The target is a NIPSNAP domain-containing protein from Ostreidae.

Target sequence: KMAANALLKNGKVIARSFAQASSIRSLHNDKVYELRTYSIKPKNFKEFYDLSVEHMHLRTNHSKLVGYWTSEIGGIFDMVHIWEYDNLQHRAKVRQAMTGDQEWSSKYISKVFPMMERLENVLLKLDSKSSLEQTNTGGVYEICCTEKPLKELPNTKGDGQLLGTFSTLIGSLNTSYQLWYHKSLDALVSSADLGTYGTHSTKSRLLLPTPWSPMK

Starting minibinder sequence: SNNSLVSLLEEDEFRQTLRDSARDYGMTDPALIDRLLDALQEFVAETDYEDANLLNFILYLEENGESDLAALVGDGRGARRFAEKFFKVIFSL

Structure prediction before any mutation:
Amino acid sequence: KMAANALLKNGKVIARSFAQASSIRSLHNDKVYELRTYSIKPKNFKEFYDLSVEHMHLRTNHSKLVGYWTSEIGGIFDMVHIWEYDNLQHRAKVRQAMTGDQEWSSKYISKVFPMMERLENVLLKLDSKSSLEQTNTGGVYEICCTEKPLKELPNTKGDGQLLGTFSTLIGSLNTSYQLWYHKSLDALVSSADLGTYGTHSTKSRLLLPTPWSPMK
Amino acid sequence: SNNSLVSLLEEDEFRQTLRDSARDYGMTDPALIDRLLDALQEFVAETDYEDANLLNFILYLEENGESDLAALVGDGRGARRFAEKFFKVIFSL
């Protein structure tokens, strides 16, 4: 009721200083990226996929999708996707606009809500040397999450193409993410034997692009 | 504005989907589930998008005399996980 608005002014100050301090100081001049991982209930995976084929355009109309993949190894039934925003304020405006999008809410959100087991996100900064442009298509992708220091991150991994290096802004502190394109599964596997990340804790996922992914 | 989400939360079919989801997370008392869903609906209707999150929902519950729900959502295993999913899916997709 009325108490909720009064609390939200004070709770808004607490929650807002939490989010506002982060957005004002660290992100003002550069684009931000959001890595999202959805764990889908196995029994609902096909339906989730088919609904996404049919309706994901309702979401990409709001903001830029970098890539969207299924995780084949490193978490079966996970969807991994990356979105680009001008800044956190732009992200907030996009999220607000989506709450006013009745088609998105009724055709997608309401249908997929019971299919999802877990949702995770991490806010990332793209390294200034990264282009996110690939020279070939039709291969496979790998995302590596590593505690290796940013200055020591590799630029090569076998014959793979580094699409982008991301540092974590909010989420898994002291970690970085690298998105690799490999021309084949065999190439990806060959790259794994090279000890690219050394002894640092590193988790990787084999990613296959979905039909609605800009990266294919 | 949260007008599309308020409309969705008022639909009987989606409300039943939410009840089923709450039960999947281990909430067994139907009356308690309905109290939680009523509170969520009121909170969403009364709260600006940027303030609609789990922390502010817990504070909303405490201020509105729902201290047992606030404790359950704050410390309860099932209710907390359901509420986390609610805010992540409904407000984060």
């Amino acid at each position: 009721k009325m108490a909720a608005n009064a609390l939200l002014k004070n709770g808004k100050v607490i929650a807002r200083s939490f989010a506002q301090a982060s957005s004002i100081r660290s992100l003002h001049n550069d684009k931000v990226y959001e890595l999202r991982t959805y764990s889908i209930k196995p029994k609902n995976f096909k339906e989730f996929y088919d609904l996404s084929v049919e309706h994901m355009h309702l979401r990409t109309n709001h903001s830029k999708l970098v890539g969207y993949w299924t995780s084949e190894i490193g978490g079966i039934f996970d969807m991994v996707h990356i979105w680009e925003y001008d800044n956190l304020q732009h992200r907030a405006k996009v999220r607000q606009a989506m709450t006013g999008d009745q088609e998105w809410s009724s055709k997608y959100i309401s249908k997929v809500f019971p299919m999802m087991e877990r949702l995770e996100n991490v806010l990332l900064k793209l390294d200034s040397k990264s282009s996110l442009e690939q020279t070939n298509t039709g291969g496979v992708y790998e995302i590596c999450c590593t505690e290796k220091p940013l200055k020591e991150l590799p630029n090569t991994k076998g014959d793979g193409q580094l699409l982008g290096t991301f540092s974590t802004l909010i989420g898994s502190l002291n970690t970085s993410y690298q998105l690799w394109y490999h021309k084949s599964l065999d190439a990806l596997v060959s790259s794994a034997d090279l000890g690219t990340y050394g002894t640092h804790s590193t988790k990787s996922r084999l990613l296959l692009p979905t039909p609605w992914s800009p990266m294919k | 504005s949260n007008n599309s989400l308020v409309s969705l939360l008022e639909e009987d079919e989606f409300r039943q989907t939410l009840r089923d989801s709450a039960r999947d997370y281990g909430m067994t008392d139907p009356a308690l589930i309905d109290r939680l869903l009523d509170a969520l609906q009121e909170f969403v209707a009364e709260t600006d998008y940027e303030d609609a999150n789990l922390l502010n929902f817990i504070l909303y519950l405490e201020e509105n005399g729902e201290s047992d729900l606030a404790a359950l959502v704050g410390d309860g295993r099932g209710a907390r996980r359901f509420a986390e999913k609610f805010f992540k899916v409904i407000f984060s997709l």

Nothing here is measured; all structures and outcomes are computed predictions.

## Design 1: D51A

Binder Asp51 lies in a loop against target Leu8 and Lys12. Modelled in complex with the target, the D51A variant is seemingly no different as a binder, so the starting design remains the running best. Ala51 has no lasting contact, and binder Tyr49 and Phe82 lose interactions with target Arg95 and Phe113, respectively. The aspartate appears to contribute little.

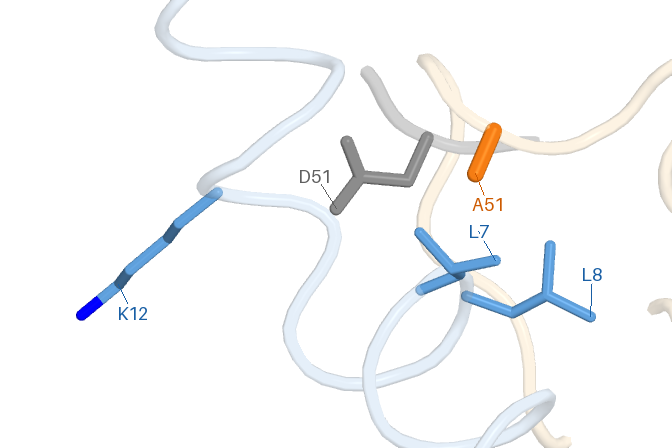
D51A, with the old side chain in gray, the new one in orange and target Leu7, Leu8 and Lys12 in blue. Dashes in these pictures mark polar contacts in a single prediction; some don't hold up in repeat predictions, and the text doesn't count them.

## Design 2: L8Y and L93F

Binder Leu8, in helix 1, rests on target Ser105 and Ser110, while the terminal Leu93 meets target Tyr38 and Ile109. The predicted interface after L8Y and L93F is far less stable, and both are dropped. No reliable binding mode emerges. One or both sites may lack room for an aromatic ring.

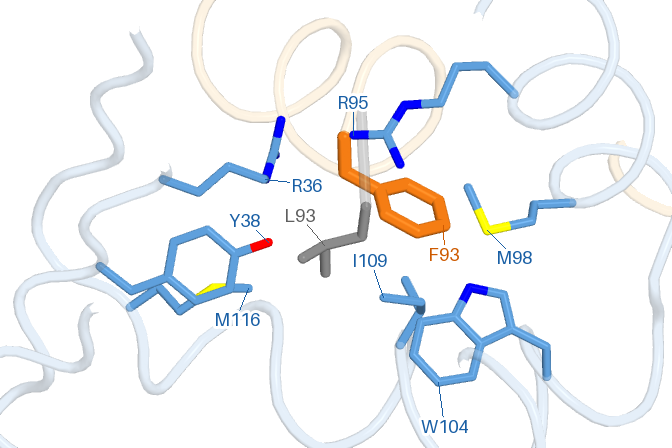
L93F among target residues including Tyr38, Trp104 and Ile109.

## Design 3: T47D and K85W

Binder loop residue Thr47 has no persistent target partner. Lys85, in binder helix 6, lies against target Phe113 and Met116 and hydrogen-bonds to their backbone, near the like-charged target Lys41. Computed scoring places T47D with K85W far below the running best, and neither is kept. The binder's placement becomes uncertain. Losing the lysine's hydrogen bonds is a plausible cause, although T47D may contribute.

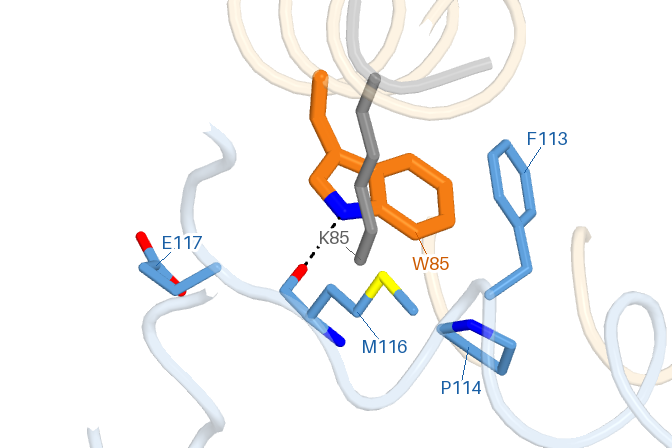
K85W beside target Phe113, Pro114, Met116 and Glu117.

## Design 4: L8S

L8S shortens the helix 1 leucine that touches target Ser105 and Ser110. Engineered into the running best, it is predicted to loosen binding and is discarded. The model finds no dependable bound arrangement. Serine is probably too small and polar to replace the leucine's packing.

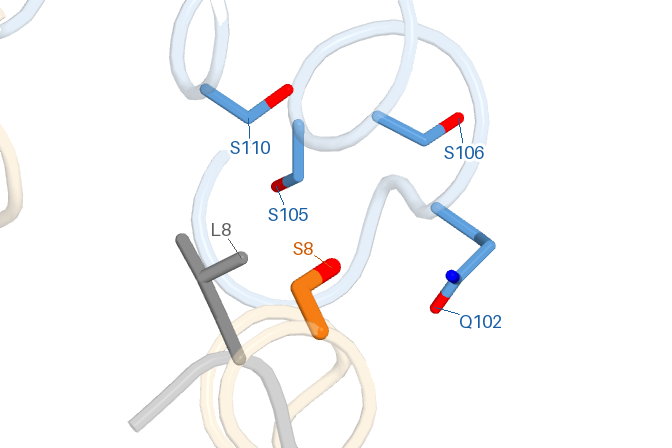
L8S near target Gln102, Ser105, Ser106 and Ser110.

## Design 5: F82V

Binder Phe82, in helix 6, contacts target Phe113. The modelled F82V variant is seemingly a much weaker binder, so phenylalanine stays. Its position on the target is unresolved. A short, branched valine may fail to reach target Phe113, and may also support the binder's own fold less well.

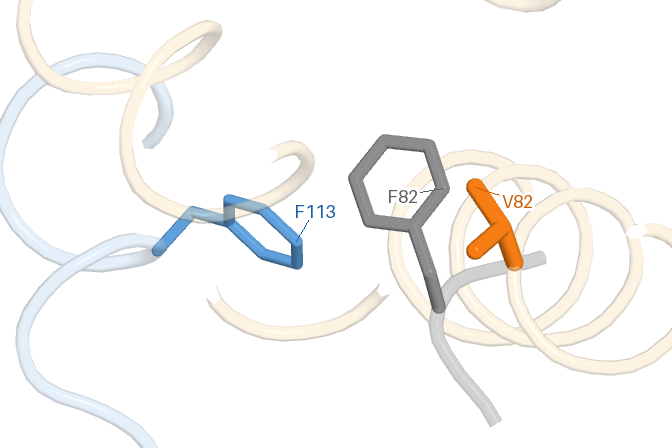
F82V next to target Phe113.

## Design 6: N53W

Binder Asn53 sits in a loop without consistent target contact. The predicted interface after N53W is about as stable as before, and the change is not adopted. Trp53 also finds no regular partner. Elsewhere, binder Asn2 gains a hydrogen bond to target Thr99, while binder Tyr49 and Val89 lose some packing. Bulk here seems to add nothing useful.

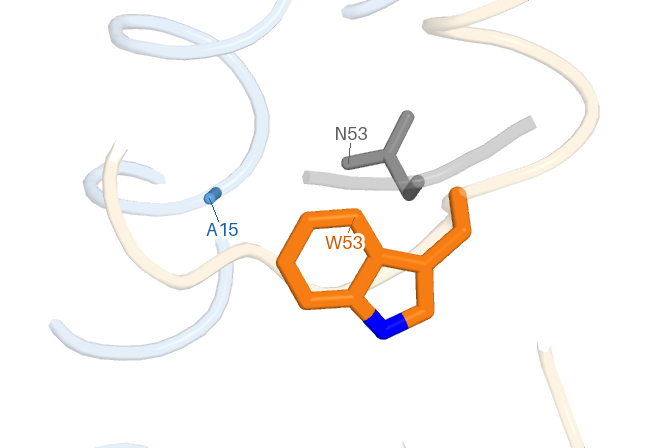
N53W with target Ala15.

## Design 7: S21W

Binder Ser21, in helix 2, only grazes target Phe113. Computed scoring puts S21W far below the running best, and it is set aside. No trustworthy complex is obtained. The large indole ring probably crowds the binder residues gathered around target Phe113.

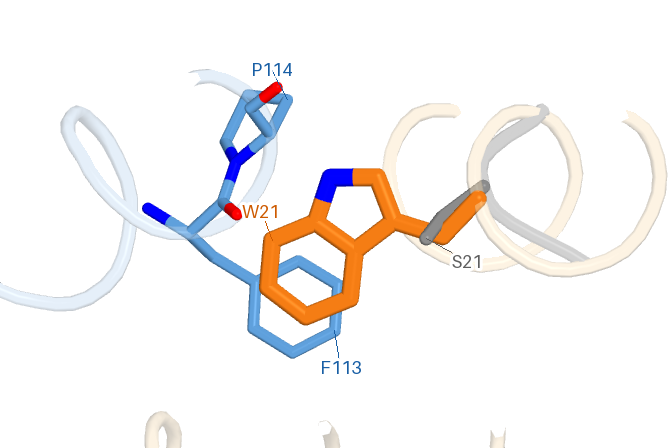
S21W overlaid on the earlier design's pose, with target Phe113 and Pro114.

## Design 8: S4A and S92D

Binder Ser4, in helix 1, lies against target Gly100 and Gln102. Binder Ser92, in helix 6, makes a backbone hydrogen bond to target Arg36. Together, S4A and S92D are predicted to tighten binding greatly, and this design becomes the running best.

Ala4 keeps the earlier packing, adds target Asp101 and forms a main-chain hydrogen bond with target Thr99. Asp92 forms salt bridges with target Arg36 and Arg91, and its backbone bonds to target Arg36 and Arg95. Binder Asn2 gains a hydrogen bond to target Thr99, and binder Leu93 gains one to target Arg95 as binder Tyr49 loses its own. Attraction to the arginines plausibly outweighs repulsion from nearby target Glu34, while alanine may steady helix 1. The share owed to each change is unknown.

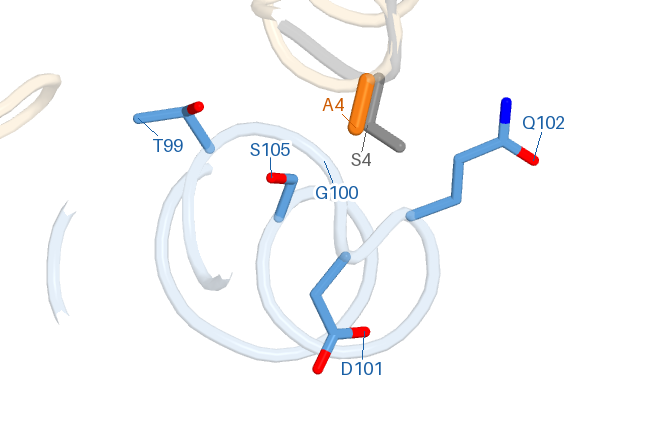
S4A beside target Thr99, Gly100, Asp101 and Gln102.

## Design 9: N3R and F91W

Binder Asn3, in helix 1, brushes target Thr99, against which Phe91 of binder helix 6 also sits. The variant with N3R and F91W is seemingly a weaker binder in the model and is not retained. Arg3 remains peripheral, while Trp91 leaves target Thr99 and only skims target Arg95. Binder Lys85 also loses its packing against target Met116. These losses may outweigh new hydrogen bonds to target Gln96 and Thr99.

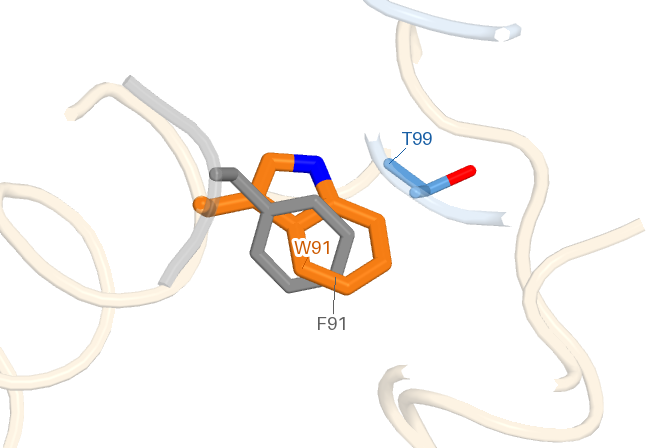
F91W with target Thr99.

## Design 10: I90R and L93M

Binder Ile90, in helix 6, lightly touches target Ile109 and Phe113. Binder Leu93 nestles against target Tyr38, Tyr108 and Ile109, its backbone bonded to target Arg95. The predicted interface after I90R and L93M is far less stable, and both are dropped. New contacts cannot be assigned reliably. Burying a charge against nonpolar side chains is likely costly, and methionine may also fit less snugly than leucine.

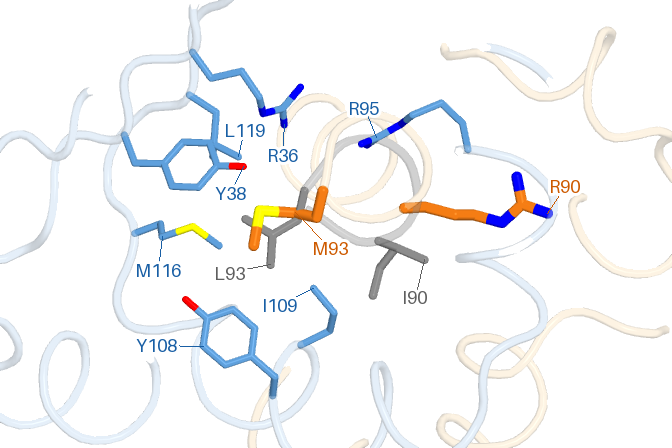
L93M and I90R with target residues including Tyr38, Arg95, Tyr108 and Ile109.

## Design 11: T17I and I90W

Binder Thr17, in helix 2, rests on target Pro114, and binder Ile90 just reaches target Ile109 and Phe113. Computed scoring places T17I with I90W below the running best, which stands. Ile17 keeps the proline contact, and Trp90 spreads over target Ser105, Ile109, Ser110 and Phe113. However, binder Asn2, Ala4 and Leu5 lose interactions with target Thr99 or Asp101, suggesting that the bulky ring displaces the start of helix 1.

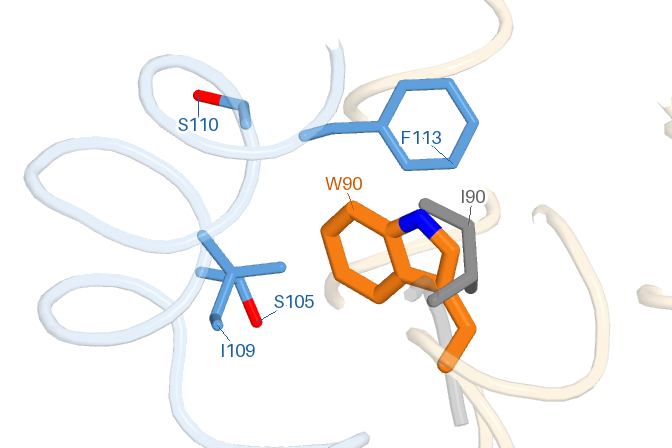
I90W with target Ser105, Ile109, Ser110 and Phe113.

## Design 12: N3S and V89I

Binder Asn3 has marginal contact with target Thr99, while Val89, in binder helix 6, sits against target Phe113, Met116 and Leu119. Introduced together, N3S and V89I are predicted to preserve binding, and the running best is unchanged. Ser3 grazes target Thr99 and Gly100, and binder Leu5 gains a main-chain bond to that threonine. Ile89 loses target Leu119, and binder Lys85 no longer packs against target Met116. Small gains and losses may cancel.

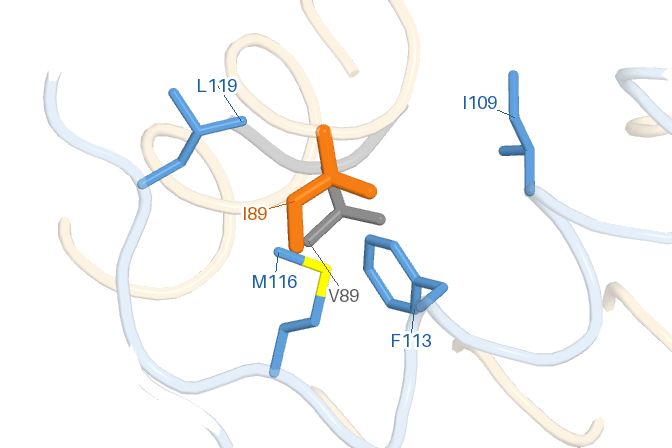
V89I with target Ile109, Phe113, Met116 and Leu119.

## Design 13: L5I and I90M

Binder Leu5, in helix 1, contacts target Thr99, and binder Ile90 lies at the edge of target Ile109 and Phe113. Modelled with the target, the variant carrying L5I and I90M is seemingly a stronger binder and becomes the running best. Ile5 keeps the threonine contact, while Met90 now packs against both nonpolar residues. A flexible, unbranched chain plausibly fills the gap without crowding, though its effect is not separated from that of L5I.

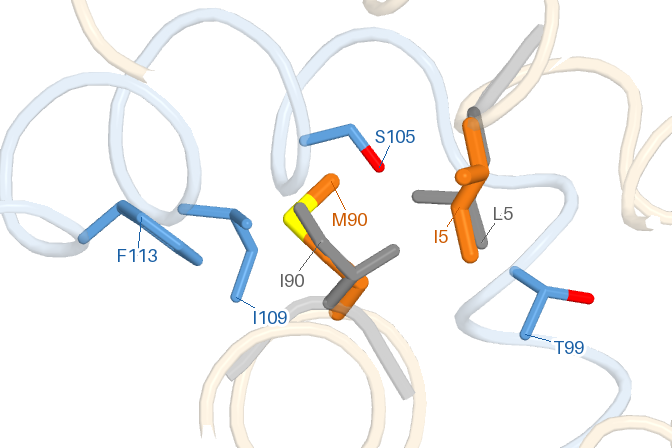
I90M and L5I with target Thr99, Ser105, Ile109 and Phe113.

## Design 14: T17L and V89M

Binder Thr17 meets target Pro114, and binder Val89 meets target Phe113, Met116 and Leu119. The predicted interface after T17L and V89M is much less stable, so neither is carried forward. Both new residues keep the same partners, but binder Lys85 loses packing against target Met116, as does binder Leu93 against target Tyr108. The longer methionine may disturb its neighbours, though the contacts hardly explain so large a decline.

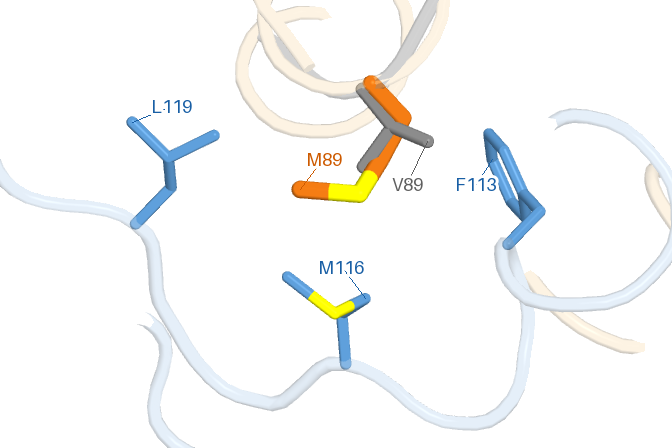
V89M with target Phe113, Met116 and Leu119, the old binder overlaid on the new pose.

## Design 15: N3S

In the running best, binder Asn3 only skims target Thr99 and Gln102. Computed scoring places N3S alone above that design, and it becomes the running best. Ser3 makes backbone hydrogen bonds with both residues, although binder Lys88 loses its packing against target Leu119. The smaller side chain may let the main chain approach more closely. In design 12, V89I or the different background may have masked this benefit.

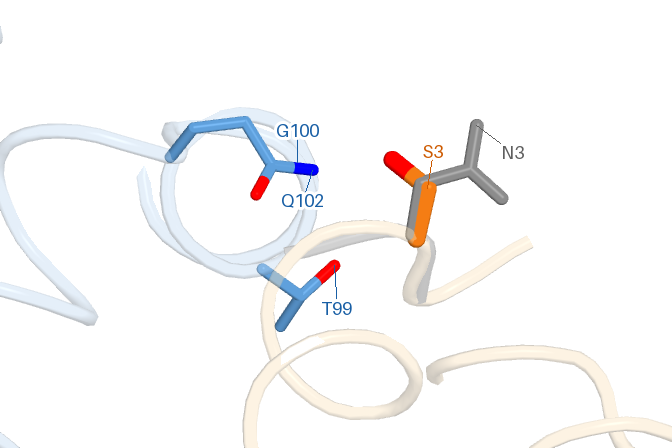
N3S with target Thr99, Gly100 and Gln102, the old binder overlaid on the new pose.

## Design 16: S21A

S21A removes the hydroxyl from the helix 2 serine at the fringe of target Phe113. Built into the running best, it is expected to preserve binding and is not taken forward. Ala21 makes the same faint contact. Read alongside S21W, this suggests that small size matters more here than the hydroxyl.

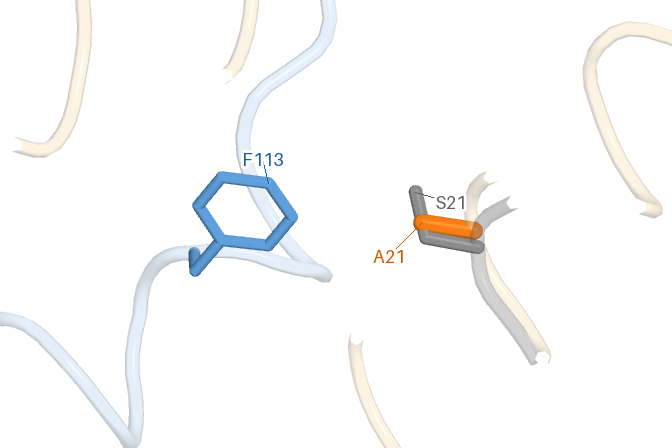
S21A next to target Phe113.

## Design 17: L8F and D51A

Binder Leu8 now covers target Ser105, Ser106 and Ser110, while binder Asp51 brushes target Leu8 and Lys12. The modelled variant with L8F and D51A is seemingly a far weaker binder and is discarded. Phe8 still meets the serines and Ala51 has no stable partner. Binder Ser3 loses its hydrogen bonds, and binder Ala4 loses target Asp101. Since D51A alone is neutral in the starting design, the likelier cause is the ring shifting helix 1.

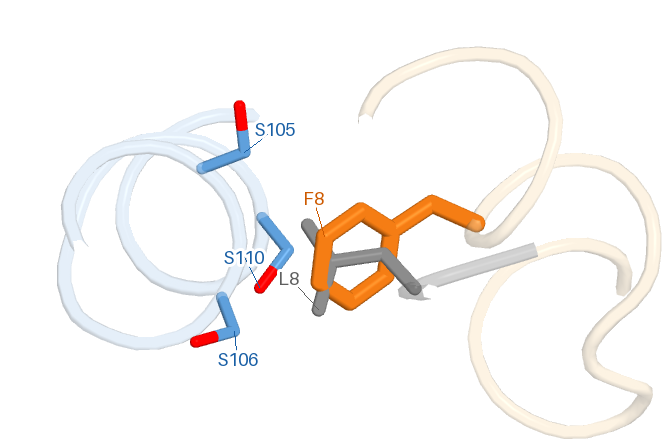
L8F with target Ser105, Ser106 and Ser110.

## Design 18: L8F and E50A

The same replacement of binder Leu8, over the target serines, is paired with a change at binder Glu50, a loop residue without sustained target contact. The predicted interface after L8F and E50A is far less stable, and the running best stands. Phe8 touches target Ser105 and Ser106 but misses Ser110, and Ala50 remains unengaged. Binder Ser3 again loses its hydrogen bonds, although binder Leu93 gains one to target Tyr38. The recurrence suggests that phenylalanine is too bulky here.

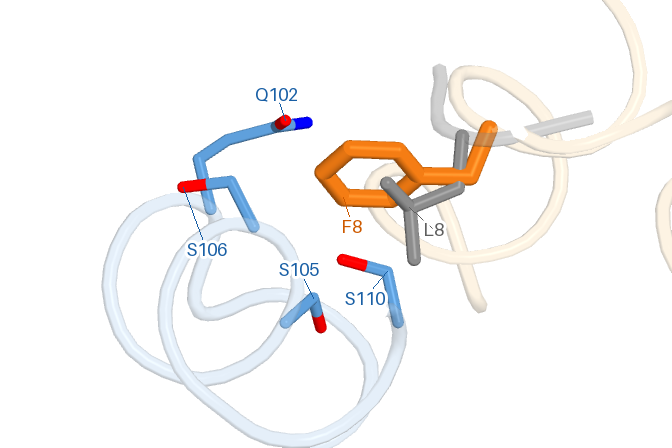
L8F with target Gln102, Ser105, Ser106 and Ser110.

## Overall best design and target preferences

Design 15 is the overall best. It carries N3S, S4A, L5I, I90M and S92D, has a confidently modelled interface and is predicted to bind far better than the starting design.

Final sequence: SNSAIVSLLEEDEFRQTLRDSARDYGMTDPALIDRLLDALQEFVAETDYEDANLLNFILYLEENGESDLAALVGDGRGARRFAEKFFKVMFDL

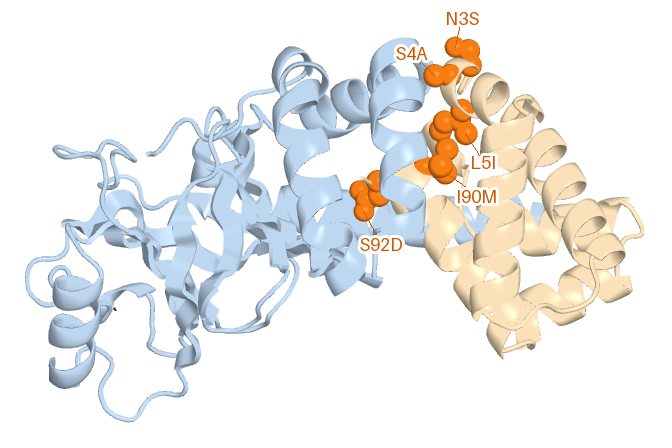
The whole final complex, with the target in pale blue, the binder in pale orange and side chains that differ from the start as orange spheres.

The predictions favor a closely fitted nonpolar surface around target Phe113, supplied by binder Phe14, Leu18, Phe82, Val89 and Met90. On the binder, they support an aromatic ring at position 82, a compact branched residue at 89, a flexible nonpolar chain at 90 and a small residue at 21. They also favor retaining binder Lys85, which hydrogen-bonds to the target backbone, and binder Thr17, beside target Pro114.

At the binder's C-terminus, the favored arrangement has Phe91 against target Thr99, an acidic residue at 92 facing target Arg36, Arg91 and Arg95, and Leu93 among target Tyr38, Tyr108, Ile109, Met116 and Leu119. In helix 1, it has small residues at 3 and 4, whose backbone bonds to target Thr99, an aliphatic residue at 5 and leucine at 8 over the target serines.

Single changes argue against serine at binder position 8, tryptophan at 21 and valine at 82. Paired changes argue, less directly, against aromatic rings at 8 or 93, tryptophan at 85, 90 or 91, arginine at 90 and methionine at 89 or 93. The loop changes tried alone at 51 and 53 make little difference. Overall, the predictions favor close fit, backbone hydrogen bonds and complementary charge over added bulk.